# Mutations in a minibinder against an SMI1/KNR4 family protein

The target is an SMI1/KNR4 family protein from Gammaproteobacteria, possibly a single domain of it.

Target sequence: MSMCHTIDGVIMDIQNKIDIVRKNGHEVWVSGGVSLDAIETLEDKMGIQLPILLKEFLLEFGALGIYDCFLSGISELDPLSLSGGNIYADTCFLREDYPNLGENLWVLQLNEDGAYCLDTAEKSSNGEFAIVSFESGNSKVVYNSFPEFLTGYFKPWIES

Starting binder sequence: QRRRRRLVLQLFFVGEDDIRVFVQALGHFDEDDPDETYTAPTSFFLTDPEGNRFFADREITFRSLDELLELIEESVEEAVEEFREALQ

All structures and effects on binding described here are computed, not measured.

## F12→M

The binder mutation F12→M is predicted to weaken binding. On the first strand, F12 lies against target E27 and Y67, whereas methionine reaches only E27. A flat ring probably suits the neighboring tyrosine better than a flexible chain does. The starting design remains the parent.

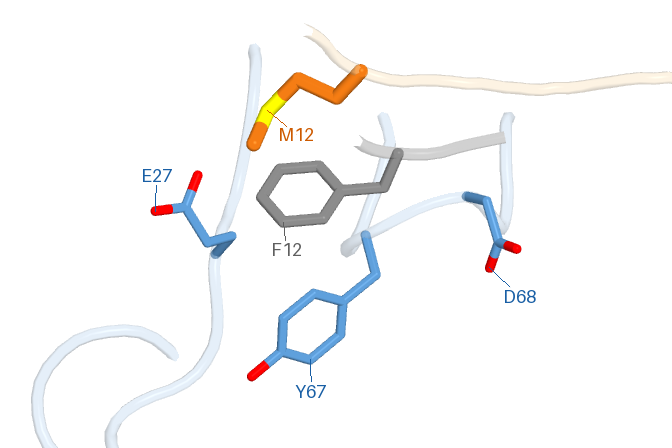
F12→M beside target E27, Y67 and D68, with the old side chain in gray, the new one in orange and target residues in blue. In every panel, a dashed line is a polar contact in that particular model; a bond that most other predictions lack is treated as absent in the text.

## Q10→E and F22→N

Together, Q10→E and F22→N are predicted to destabilize the complex severely, and the mutant cannot be placed reliably on the target. In the parent, Q10 rests against target D68, while F22, on the second strand, covers target W29, Y67 and F70. Glutamate would bring like charges together, and asparagine would offer the aromatic patch little nonpolar surface. Either could be responsible, and neither is kept.

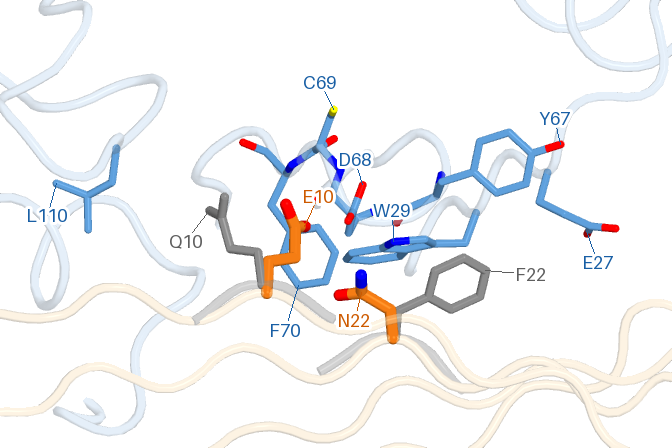
Q10→E and F22→N, overlaid on the parent's pose, near target W29, Y67, D68 and F70.

## Q24→W, L26→M and R53→L

The combination of Q24→W, L26→M and R53→L is expected to hurt. Binder Q24 touches target F70 and hydrogen-bonds to D90; tryptophan spreads onto G84, G85 and L110 but gives up that bond. Methionine at 26 keeps target G84 and F93 and exchanges L110 for A89 and D90. On the fourth strand, leucine loses the hydrogen bond from R53 to the target's V30 backbone and only grazes the surface. The added packing may not repay the lost polar contacts, and the parent stands.

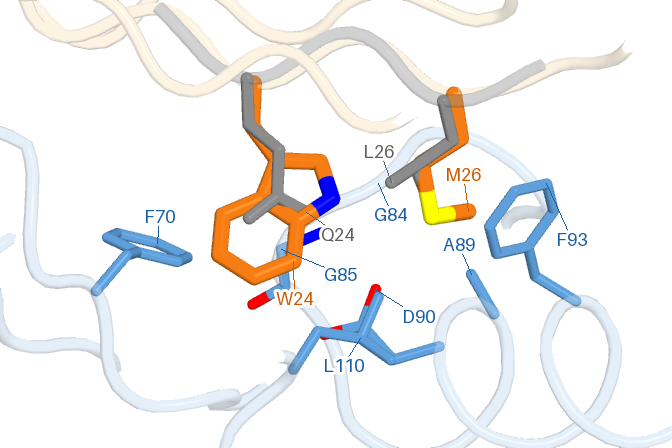
Q24→W and L26→M among target F70, G84, D90, F93 and L110.

## R3→H, L7→R and V23→L

A large loss of binding is predicted for R3→H, L7→R and V23→L, with no dependable pose for the mutant. Binder R3 sits in a loop without steady target contact, and L7 and V23 merely brush target F93 and F70, so the contacts do not explain the result. These two strand residues may instead support the binder's own fold. The mutant is discarded.

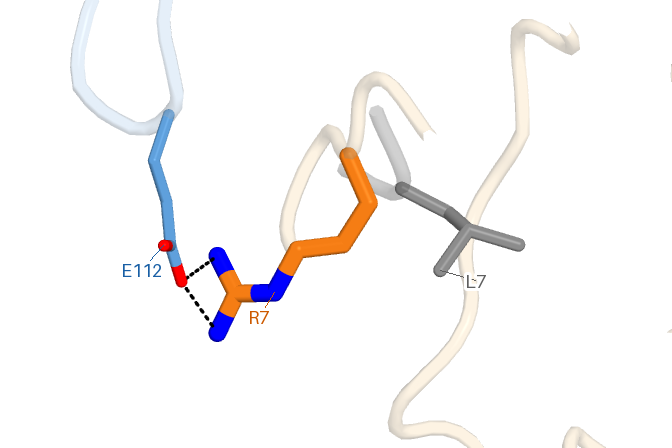
L7→R with target E112.

## F22→W and S43→T

Pairing F22→W with S43→T is predicted to stabilize the complex greatly. Tryptophan retains the packing against target W29 and F70 and replaces side-on contact with Y67 by a hydrogen bond to its backbone, something phenylalanine's ring cannot donate. On the third strand, threonine keeps serine's bond to the target's G84 backbone and adds one to that of S83. Threonine also generally favors strands. The credit cannot be divided, and this mutant becomes the parent.

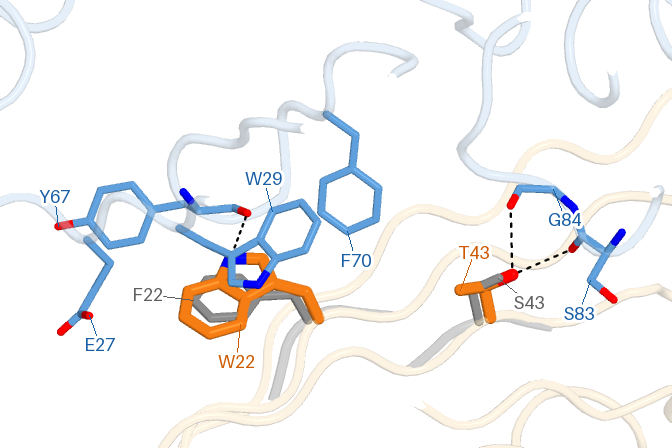
F22→W and S43→T with target W29, Y67, F70, S83 and G84.

## L26→Y

L26→Y is expected to hurt badly. Tyrosine keeps leucine's contacts with target F93 and L110 and also reaches G84, but the neighboring strand suffers: binder V8 loses target N111 and E112, and Q10 loses a hydrogen bond to the L110 backbone. The larger, rigid ring probably fits this nonpolar site only by displacing its neighbors. Leucine stays.

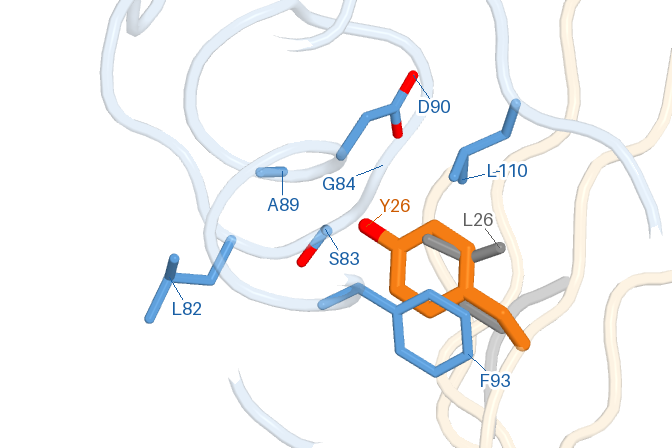
L26→Y near target G84, D90, F93 and L110.

## Q10→H

With Q10→H, binding is predicted to weaken. The parent's glutamine lies against target F70 and hydrogen-bonds to the L110 backbone. Histidine touches target D68 and F70 but lacks the bond, perhaps because its ring cannot match the reach of the flexible amide. Glutamine is retained.

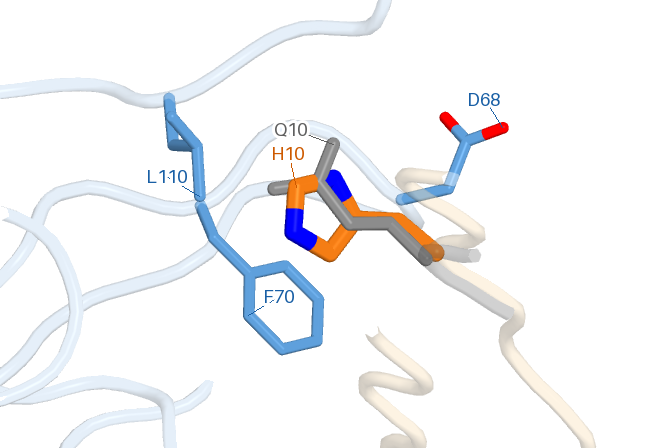
Q10→H beside target D68, F70 and L110.

## F45→W

F45→W is predicted to strengthen binding. In the parent, this third-strand phenylalanine packs only against target W29. Tryptophan extends to S31, A63, I74, S75, G85 and N86 and hydrogen-bonds to the G84 backbone. It appears to fill a hollow among the target's loops, with a broad ring for packing and a ring NH for the backbone. The mutation is carried forward.

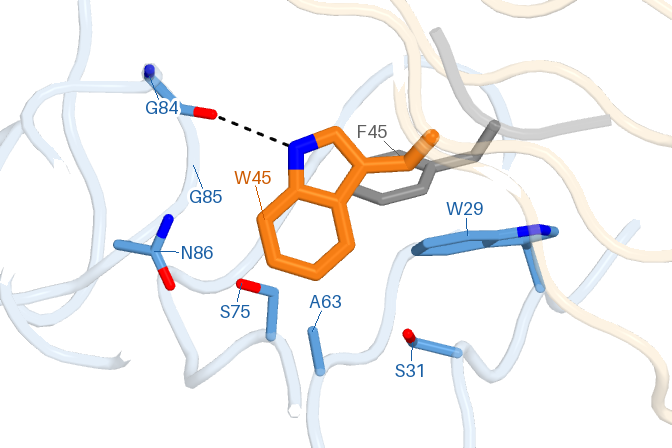
F45→W among target W29, S31, A63, S75, G84, G85 and N86.

## R6→E and F55→Q

R6→E with F55→Q is predicted to destabilize the complex sharply, leaving its pose uncertain. Binder R6 forms a salt bridge with target D97, packs against F93 and Y98, and hydrogen-bonds to Y98 and the backbone of E112 and D113. Glutamate would probably be repelled by this acidic region. Meanwhile, glutamine removes the ring that binder F55, on the fourth strand, lays against target S75 and L77. The effects cannot be separated, and the parent is unchanged.

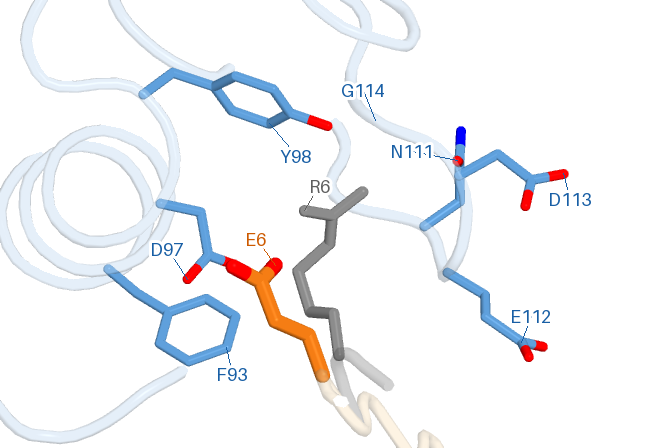
R6→E, overlaid on the parent's pose, near target F93, D97, Y98, E112 and D113.

## V14→K

V14→K is predicted to leave binding essentially unchanged. Valine, on the first strand, has no lasting target contact, while lysine forms a salt bridge with target E27. An exposed ion pair often gains little over contact with water, which may be the case here. Valine remains.

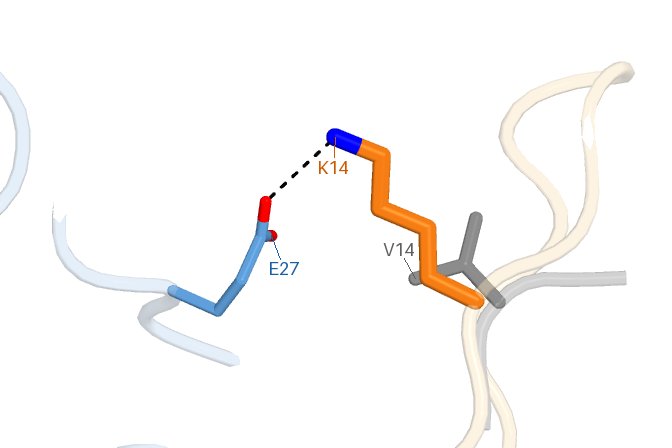
V14→K beside target E27.

## R6→P, W22→M and F55→L

The mutant combining R6→P, W22→M and F55→L is expected to help binding. Proline gives up arginine's salt bridge and hydrogen bonds and simply rests against target F93 and D97. Methionine preserves tryptophan's packing on target W29 and F70, while leucine at 55 loses target L77 and only skims S75 and S83. Nearby, binder Q24 trades its bond to target D90 for contact with G85.

These contacts do not account for the gain, and no single mutation can claim it. They do suggest that neither a positive charge at 6 nor a ring at 22 is essential. All three mutations pass into the new parent.

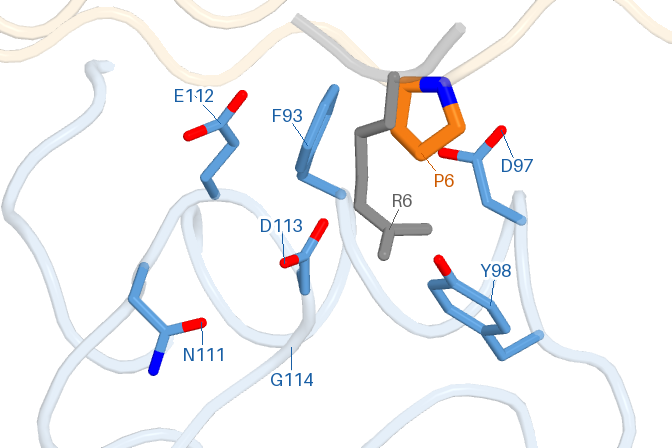
R6→P near target F93, D97, Y98, E112 and D113.

## V14→K in the parent carrying P6, M22 and L55

In this background, V14→K again has no appreciable predicted effect. Lysine turns valine's glancing contact with target E27 into a salt bridge, and binder R20 gains contact with target W29. Since R20 can already pair with E27, another positive charge may be redundant. The mutation is not adopted.

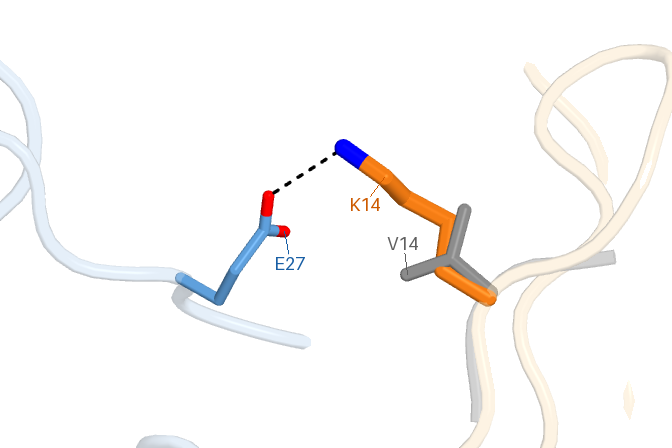
V14→K with target E27.

## P6→K, V8→L and Q10→N

Changing the first strand by P6→K, V8→L and Q10→N is predicted to destabilize the complex. Lysine touches target F93 and D97 as proline does, without forming a salt bridge. Leucine at 8 keeps target L110 and N111 but loses F93, and asparagine settles against D68, which glutamine only grazes. Binder Q24 and L26 also lose target F70 and L110, respectively. Disturbed nonpolar packing is a plausible cause, though it cannot be assigned to one mutation. The parent is kept.

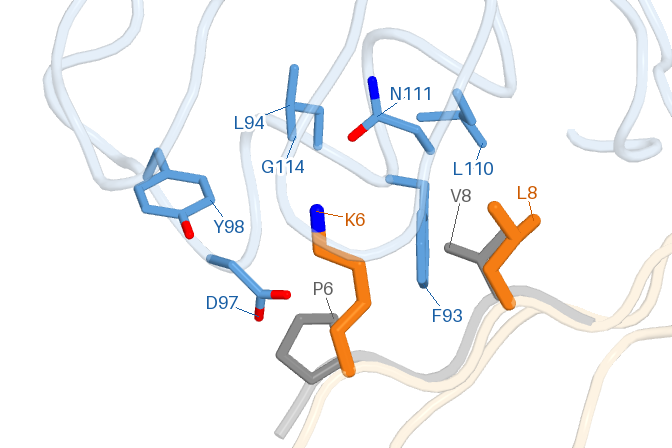
P6→K and V8→L near target F93, D97, L110 and N111.

## W45→L

W45→L is predicted to weaken binding substantially. Leucine touches only target W29, giving up the rest of the hollow and the hydrogen bond to G84. Binder T47 also loses its bond to target W29, and new bonds from binder Q24 and R53 apparently fail to compensate. As with phenylalanine, the smaller side chain seems to leave the site underfilled. Tryptophan stays.

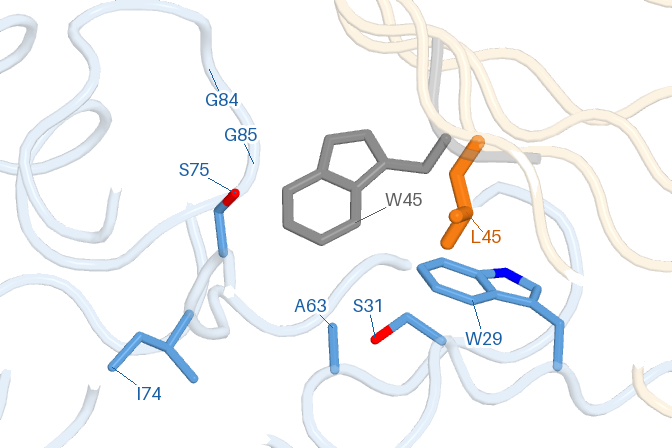
W45→L among target W29, S31, A63, I74, S75, G84 and G85.

## P6→A and L11→Q

P6→A together with L11→Q is expected neither to help nor to hurt. Alanine keeps contact with target F93 but not D97, and glutamine at 11 brushes target D68 much as leucine does. Binder Q24 regains its bond to target D90 while losing F70 and G85. Proline's ring thus seems dispensable, but the mutant offers no advantage and the parent is retained.

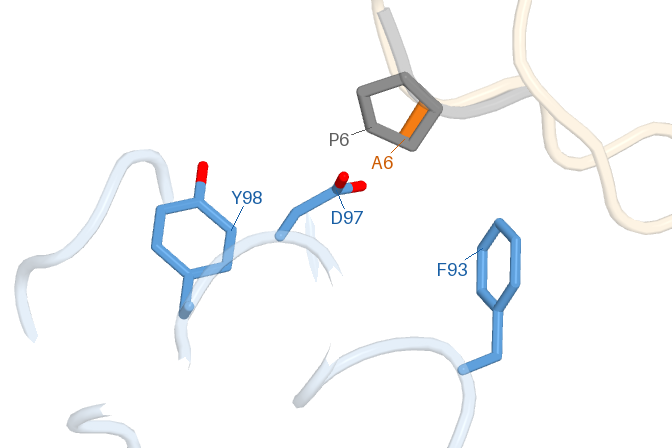
P6→A beside target F93, D97 and Y98.

## The resulting design

The best design carries R6→P, F22→M, S43→T, F45→W and F55→L. It is predicted to bind far more strongly than the starting design, with a confidently modelled interface.

Final binder sequence: QRRRRPLVLQLFFVGEDDIRVMVQALGHFDEDDPDETYTAPTTFWLTDPEGNRFLADREITFRSLDELLELIEESVEEAVEEFREALQ

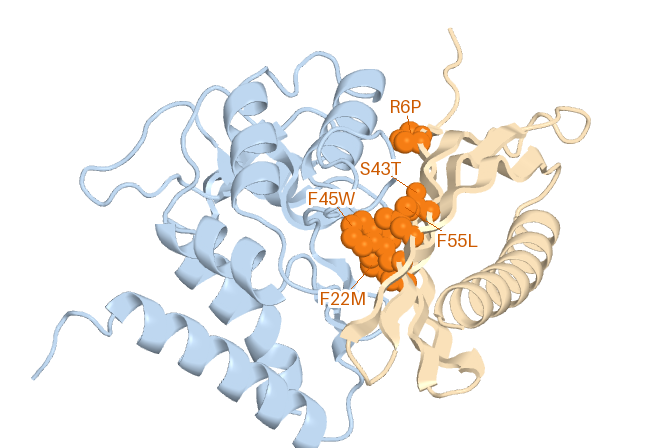
The whole final complex, with the target in pale blue, the binder in pale orange and side chains that differ from the start as orange spheres.

## What the target asks of a binder

The predictions favor strands that lay nonpolar side chains on the target's aromatic residues and hydrogen-bond to its loop backbone. The clearest preference is for tryptophan at binder position 45, filling the hollow beside target W29 and bonding to G84. Position 22 suits a sizeable nonpolar residue, such as methionine or tryptophan, over target W29 and F70. Position 12 favors phenylalanine over methionine beside target Y67, and compact V8 and L26 cover target F93 and L110.

Around this core, the favored design keeps glutamine at 10 and 24 and threonine at 43 against target G84. Binder R20, H28, T47, R53 and D57 supply polar contacts to target E27, D97, W29, the G32–G33 backbone and S83, respectively, although none is tested alone. Position 6 accepts proline or alanine, and an extra salt bridge from position 14 brings no predicted benefit.

The predictions most clearly disfavor a smaller residue at 45 and tyrosine at 26, and also count against histidine at 10. On the weaker evidence of combined mutants, they caution against acidic residues at 6 or 10, which face target aspartates, a small polar residue at 22, and changes at 7 and 23 that may disturb the binder's fold.